The starting design is a 67-residue minibinder with two helices, an acidic stretch at its N terminus and another around the connecting loop. Its target is a four helix bundle protein from a Gemmatimonadaceae bacterium, and at the outset the prediction finds no reliable way to seat the binder against it. Every structure here is predicted, and every statement about binding rests on scoring those modelled interfaces rather than on measurement.

Target sequence: MEIWQRAHAMAMDVHRASGRMRGATHVSLRNQLVRAAMSVPTNIVEGRAQRTEPDFRRFLGYAVASLDEVEYHLIVARDIKAMKDPDFRSLLAQVTLIRKQTHALIKKLKPAATSQKSR

Starting binder sequence: QKEDDDDDDDDKFEKIRQVVRKIVKGFRKFMAEMEEDGGDDDDDDDEAEEALRKYAKYFQIIIELLR

In silico complex, binder last:
């Protein structure tokens, strides 16, 4: 499953880049970044194991939310100079691609039967 | 809810789902341990990468089985 493989590779790259982040004093940011990044492939795998397409789609939604968290933490890490620009650009490109492919998969899956609760 | 009236594919798929839950739980525990370790130790990073590789192999097998 290609989106899972890309999400896992991104999470490993985030982990390596987090080891290069300046100063142990950024532990909270580093931990939040790594946790968000690893949640992406974890949600994809857990979603793939669901019984129904609406449930799989729901977990892919969680994966997208985790991708948004990764992007936010990457921006913060660059802005406070905890992450170097090459790491930031590489990881952001991976996040953007995975988000696009994840949305494409979401569109292929059956949604829940009703969404009246959302109004 | 105790009505497992089938010994068919539903039972197999449910067993696969339980294995996935265990692996995901172990992986989440591993992620939490990395968060607690938040130190500068390079040895931790190498072990974390090795553990990620092992989980990736398990997840890849699971995804192929669930294809």
């Amino acid at each position: 499953m290609e989106i899972w493989q890309r999400a896992h590779a991104m999470a490993m790259d985030v982990h390596r880049a987090s080891g290069r982040m300046r100063g142990a004093t950024h532990v909270s940011l580093r931990n939040q970044l790594v946790r968000a990044a690893m949640s992406v492939p974890t949600n994809i795998v857990e979603g793939r194991a669901q019984r129904t397409e609406p449930d799989f789609r729901r977990f892919l939604g969680y994966a997208v939310a985790s991708l948004d968290e990764v992007e936010y933490h990457l921006i913060v890490a660059r802005d406070i100079k905890a992450m170097k620009d090459p790491d930031f650009r590489s990881l952001l490109a991976q996040v953007t691609l995975i988000r696009k492919q994840t949305h494409a998969l979401i569109k292929k899956l059956k949604p829940a039967a009703t969404s009246q609760k959302s109004r | 809810q105790k009505e497992d009236d089938d010994d068919d594919d539903d039972d197999k798929f449910e067993k696969i789902r339980q294995v996935v839950r265990k692996i995901v739980k172990g992986f989440r525990k591993f992620m939490a341990e990395m968060e607690e370790d938040g130190g500068d130790d390079d040895d931790d990073d190498d072990e974390a990468e090795e553990a990620l590789r092992k989980y990736a192999k398990y997840f890849q097998i699971i995804i192929e089985l669930l294809r």

## Round 1: positions 28, 56 and 66

The edits R28->I + A56->V + L66->I put branched hydrophobic side chains into both binder helices. Without a settled placement, the old residues have no contacts that can be trusted. Together the edits are predicted to diminish binding, and the starting design remains the running best. The variant's placement is also uncertain, so contacts cannot explain the drop.

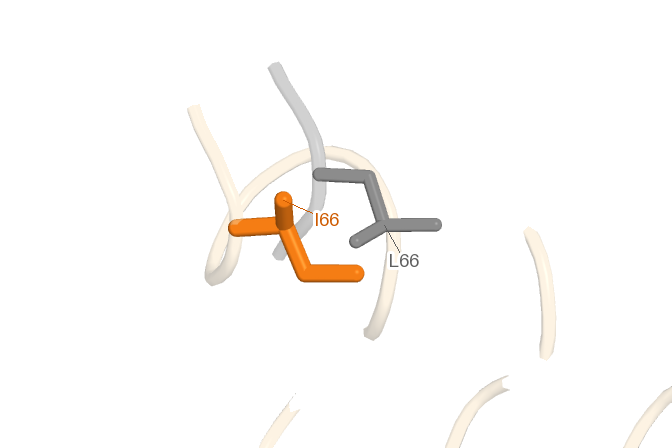
L66->I is shown with the old side chain in gray and the new one in orange; target residues, blue in close-ups, are too distant to appear here. Throughout, dashed lines are the polar contacts of just the one model drawn; the discussion ignores those that don't recur across predictions.

## Round 2: position 35

E35->V removes a negative charge near the end of the binder's first helix, where the glutamate has no known partner. Predicted binding is essentially unchanged, and the edit is dropped. The binder still has no definite position on the target.

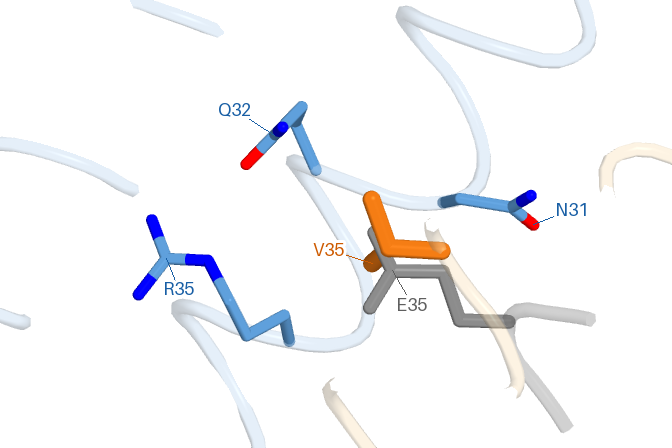
E35->V is shown with target N31, Q32 and R35.

## Round 3: position 40

D40->L swaps an aspartate in the binder's acidic loop, again without assignable contacts, for a hydrophobic residue. The variant is about level with the running best by the score and is not kept. Its docking remains unresolved.

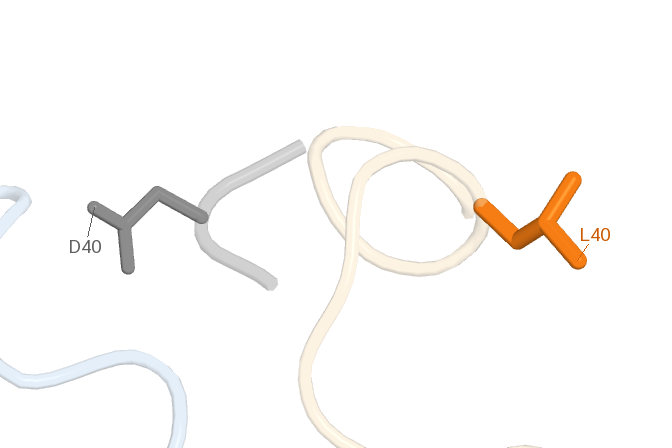
D40->L is shown, with no target residue near enough to draw.

## Round 4: position 20

V20->Y places a large aromatic ring on the binder's first helix, replacing a valine whose partners are undetermined. Predicted binding is reduced, so valine stays. The variant has no dependable placement from which to read a cause.

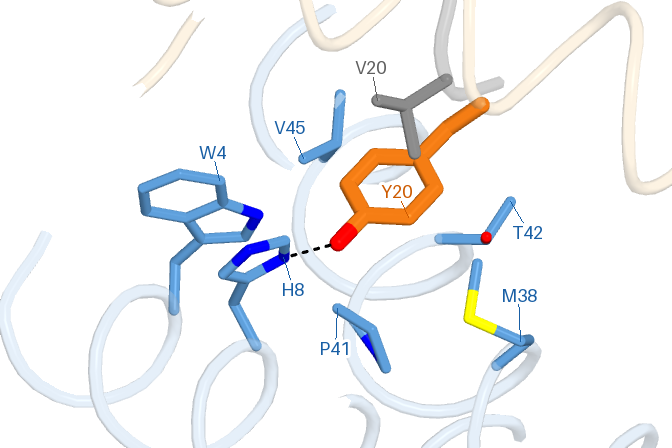
V20->Y is shown with target W4, H8, M38, P41, T42 and V45.

## Round 5: positions 31 and 38

M31->R + G38->Y adds a positive charge to the binder's first helix and a ring to its loop. Neither old residue has established contacts. The pair is inferior by the score and is discarded. With the complex still ill defined, the loss cannot be traced to either edit.

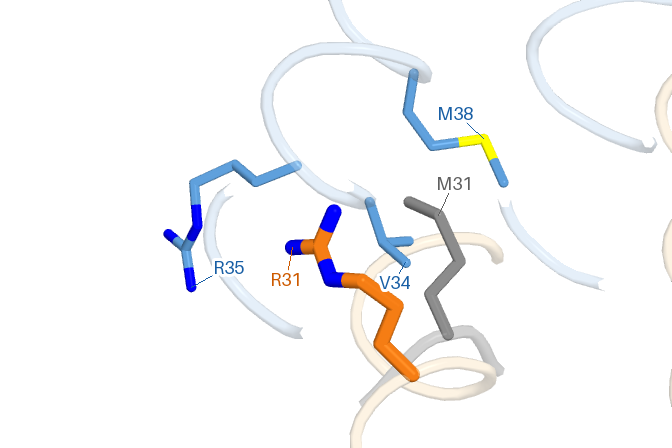
M31->R is shown with target V34, R35 and M38.

## Round 6: positions 24 and 37

V24->K + D37->N introduces a lysine on the binder's first helix and neutralizes an aspartate in the loop, both at positions with no known partners. Predicted binding is improved, and this variant becomes the running best.

The binder now has a defined seat. Its K24 lies against target T42 and forms a salt bridge with target E46, while its N37 makes no lasting contact. The new charge pair plausibly helps fix the helix in register, although the edits arrive together and both make a very acidic binder less negative.

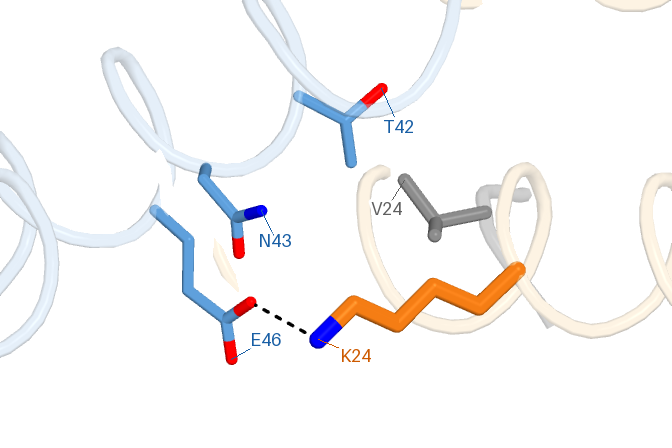
V24->K is shown with target T42, N43 and E46, the old binder overlaid on the new pose.

## Round 7: position 56

A56->T changes an alanine on the binder's second helix that has no consistent contact with the target. The edit is predicted to boost binding and is carried forward.

T56 rests against target H8 and hydrogen bonds to it. Threonine probably suits this spot because it offers the histidine ring both a hydroxyl and a little more surface. Elsewhere, binder F13, F27 and F30 gain contact with target R51, R35 and H15, respectively. Binder R17 loses a hydrogen bond to the backbone of target A49, and binder K24 comes away from target T42.

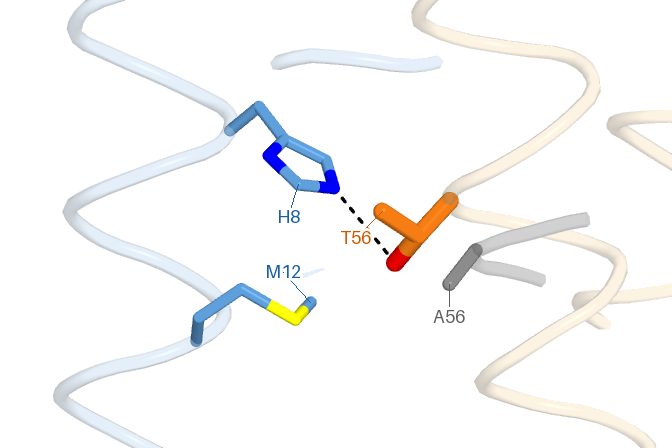
A56->T is shown with target H8 and M12.

## Round 8: position 30

F30->Y adds a hydroxyl to a binder ring that sits against target H15, V34 and M38. The result is superior by the score and takes over as the running best.

Y30 keeps that packing and adds a hydrogen bond to target H15, which is the likely benefit: a polar contact gained without giving up the ring. Binder F27 also extends onto target S39 and T42, and the backbone of binder M34 hydrogen bonds to target R30. Lost along the way are the contacts of binder M34 with target N31 and binder I63 with target Q5, and a hydrogen bond from binder Y55 to the backbone of target M38.

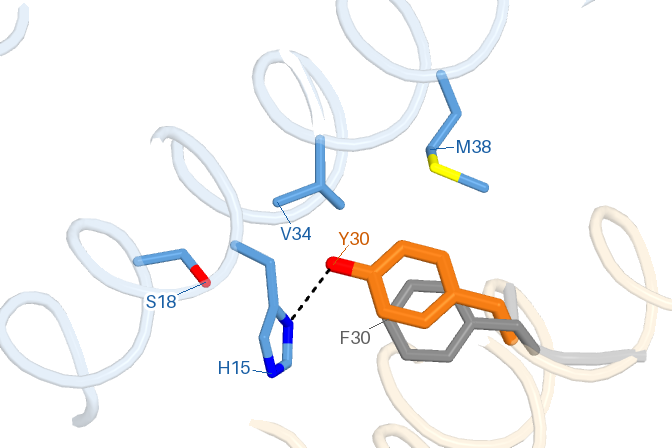
F30->Y is shown with target H15, S18, V34 and M38.

## Round 9: position 13

F13->H replaces a binder phenylalanine that leans on target R51 with a smaller, polar ring. Predicted binding holds about steady, and the running best keeps F13. The histidine also touches R51 and adds a hydrogen bond to it. That bond may only make up for the smaller ring, or be worth little in competition with water.

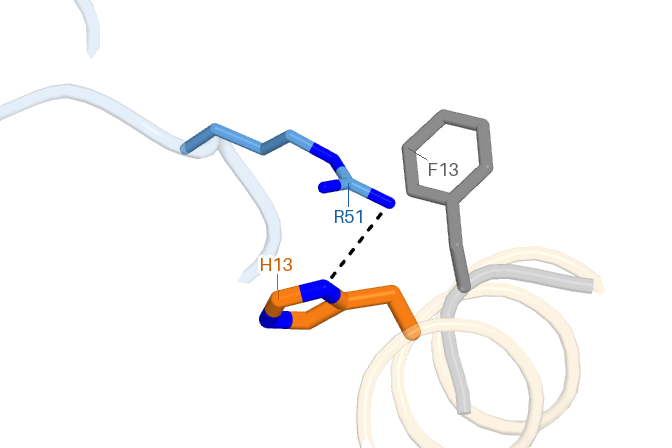
F13->H is shown with target R51.

## Round 10: positions 16 and 35

I16->T + E35->D shortens two side chains on the binder's first helix. I16 touches target A49, while E35 lies against target N31 and forms a salt bridge with target R35. By the score there is little difference, and neither edit is kept.

T16 still meets A49, and D35 retains the salt bridge while hydrogen bonding to N31. Preserved contacts probably account for the even result, and a new salt bridge between binder D45 and target R22 brings no evident net gain.

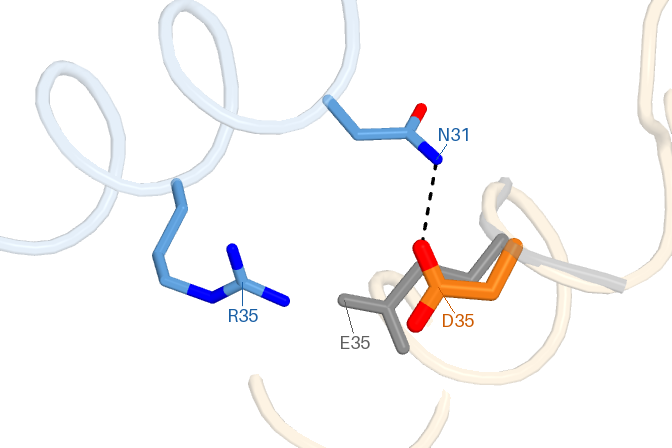
E35->D is shown with target N31 and R35.

## Round 11: positions 27, 35 and 44

This round combines F27->N + E35->K + D44->E. Binder F27 spreads over target R35, M38, S39 and T42, binder E35 touches target N31 and pairs with R35, and binder D44 has no regular partner. Predicted binding is sharply reduced, and the edits are discarded.

N27 only grazes target R35 and S39, K35 makes no stable contact, and E44 reaches target V27. The whole binder shifts: its Y30 leaves target H15, its F13 moves from target R51 to A49, and its R17 bonds to the A49 backbone while nearing the like-charged R51. Losing the ring and reversing a charge beside target R35 are both plausible causes, which this round cannot separate.

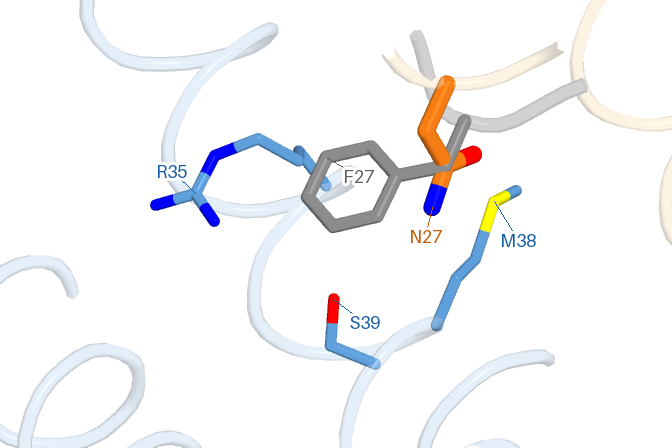
F27->N is shown with target R35, M38 and S39, the old binder overlaid on the new pose.

## Round 12: position 27

F27->V exchanges the binder ring that covers target R35, M38, S39 and T42 for a small hydrophobic side chain. This is predicted to diminish binding, so F27 stays.

V27 reaches only M38. Binder Y55 trades its hydrogen bonding with target T42 for a bond to target H8 and contact with target M12, and binder E35 slips off target N31. Hydrophobic character alone appears insufficient at position 27, where the breadth of a ring can span neighbouring turns of the target helix.

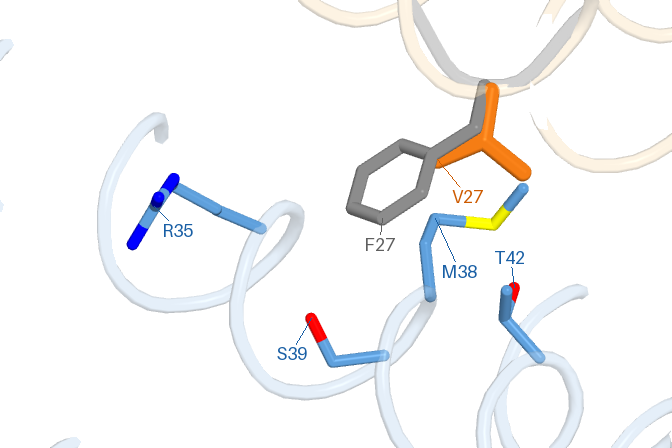
F27->V is shown with target R35, M38, S39 and T42.

## Round 13: position 59

F59->Y adds a hydroxyl to a ring on the binder's second helix that nestles among target W4, H8, P41 and V45. Predicted binding is about the same, and the edit is not adopted.

Y59 keeps those neighbours and hydrogen bonds to the target backbone at W4 and P41, while binder E35 loses contact with target N31. The cost of stripping water from the hydroxyl may cancel what the new bonds provide.

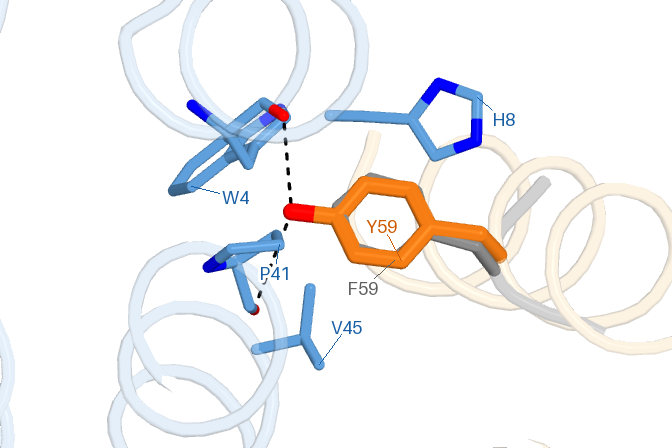
F59->Y is shown with target W4, H8, P41 and V45.

## Round 14: positions 13, 20 and 38

The edits are F13->H + V20->I + G38->I. Beforehand, binder F13 rests on target R51, binder V20 touches target E46, and binder G38 just brushes target V27 and R30. The combination is predicted to boost binding, and all three edits enter the running best.

H13 stays on R51, I20 now covers target V45, E46 and A49, and I38 only skims V27. The backbone of binder N37 gains a hydrogen bond to target R30, while binder E35 parts from target N31. Since F13->H alone made little difference, the wider reach of isoleucine at position 20 is an attractive explanation, but a change in the loop could also contribute.

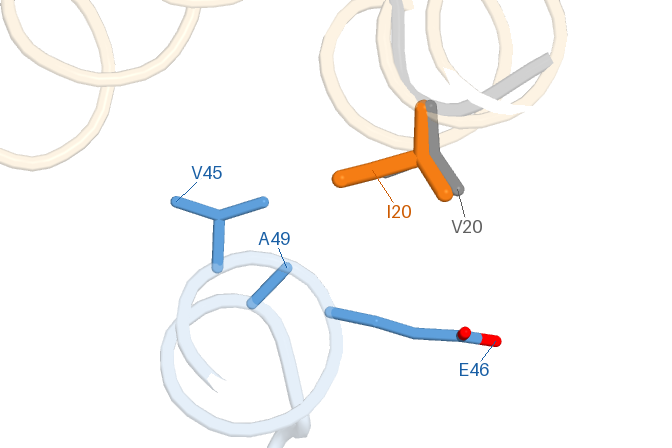
V20->I is shown with target V45, E46 and A49.

## Round 15: position 35

E35->D, now on its own, shortens the binder side chain that forms a salt bridge with target R35. Predicted binding is effectively unchanged, and E35 remains. The aspartate holds the bridge and adds a hydrogen bond to target N31, suggesting that either acid serves here.

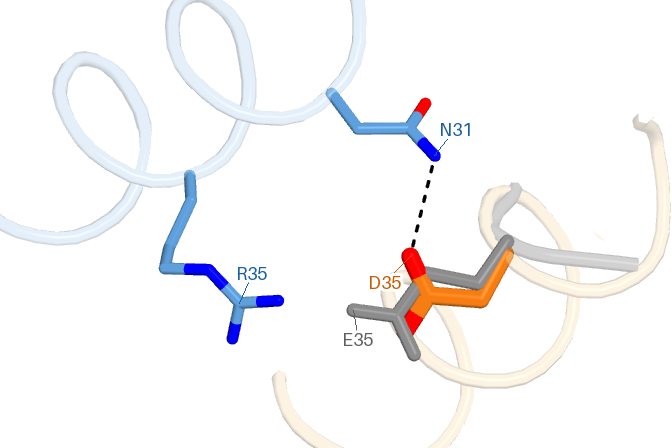
E35->D is shown beside target N31 and R35.

## Round 16: position 66

L66->D puts an acid near the binder's C terminus. The leucine lies against target R48 and A49, and its backbone hydrogen bonds to R48. The variant is far inferior by the score, so L66 is retained.

D66 still touches R48 and forms a salt bridge with it, but the backbone bond and the A49 contact disappear. Binder I20 also loses target A49, binder F27 loses target T42, and binder E35 loses its bridge to target R35, though binder I38 settles onto target V27. The leucine's packing seems to steady the wider interface in a way that a charge pair cannot replace.

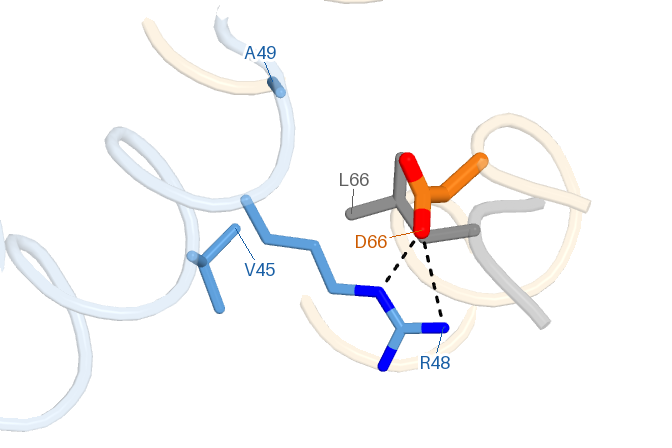
L66->D is shown with target V45, R48 and A49.

## Round 17: positions 2 and 63

K2->E + I63->V reverses a charge near the binder's N terminus, where K2 has no persistent partner, and trims an isoleucine that touches target W4. Predicted binding hardly moves, and the pair is left out. E2 stays free of the target and V63 still meets W4, so the smaller side chain appears adequate.

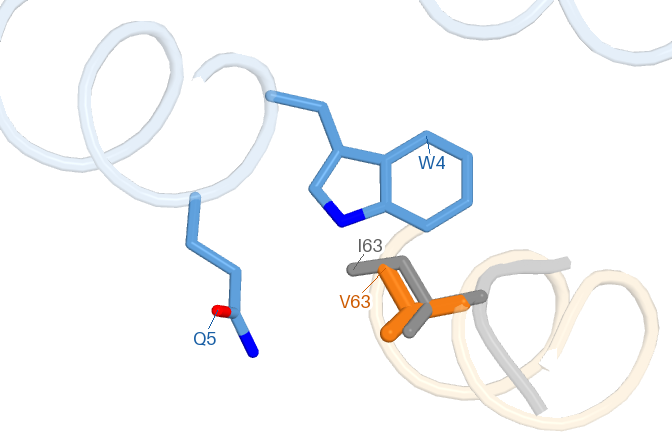
I63->V is shown with target W4 and Q5.

## Round 18: position 2

K2->E alone changes the same binder lysine, which lacks any steady hold on the target. The variant roughly ties with the running best by the score and is not kept. The glutamate finds no partner either, consistent with a position outside the interface.

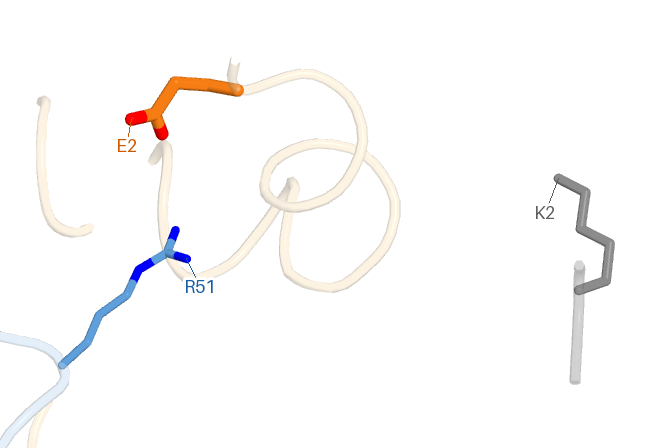
K2->E is shown with target R51, the old binder overlaid on the new pose.

## The resulting design

The overall best is the design from round 14, carrying F13->H + V20->I + V24->K + F30->Y + D37->N + G38->I + A56->T. Its predicted binding is greatly improved over the start, and its interface is modelled with confidence.

Final binder sequence: QKEDDDDDDDDKHEKIRQVIRKIKKGFRKYMAEMEENIGDDDDDDDEAEEALRKYTKYFQIIIELLR

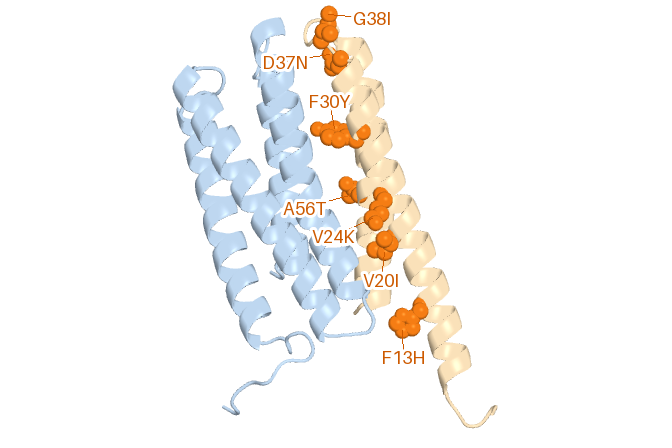
The whole final complex is shown with the target in pale blue, the binder in pale orange and the side chains that differ from the start as orange spheres.

## What this target wants

The predictions favor two binder helices that lay aromatic and aliphatic side chains along the target's helical face. On the first helix, they favor a broad ring at position 27 over target R35, M38, S39 and T42, accompanied in the best design by I16 and I20 near target A49 and by M31 and M34 on target V34. On the second, L52 and Y55 meet target M38, F59 and I63 meet target W4, I62 meets target V45, and L66 covers target R48 and A49. Several of these, including binder L52, Y55 and I62, are never edited, so their roles rest on modelled contacts alone.

Around that core, the favored polar groups are hydroxyls facing the target's histidines: tyrosine at binder position 30 for H15 and threonine at 56 for H8. The best design also matches charges, with lysine at 24 for target E46, an acid of either length at 35 for target R35, and aspartate at 10 for target R51.

The predictions argue against a small side chain at binder position 27 and against trading the leucine at 66 for an acid, even one that gains a salt bridge. Extra hydrogen bonds at positions 13, 35 and 59 bring no clear benefit, and neither does reversing the charge at position 2. New polar contacts are favored only where the existing hydrophobic packing largely survives.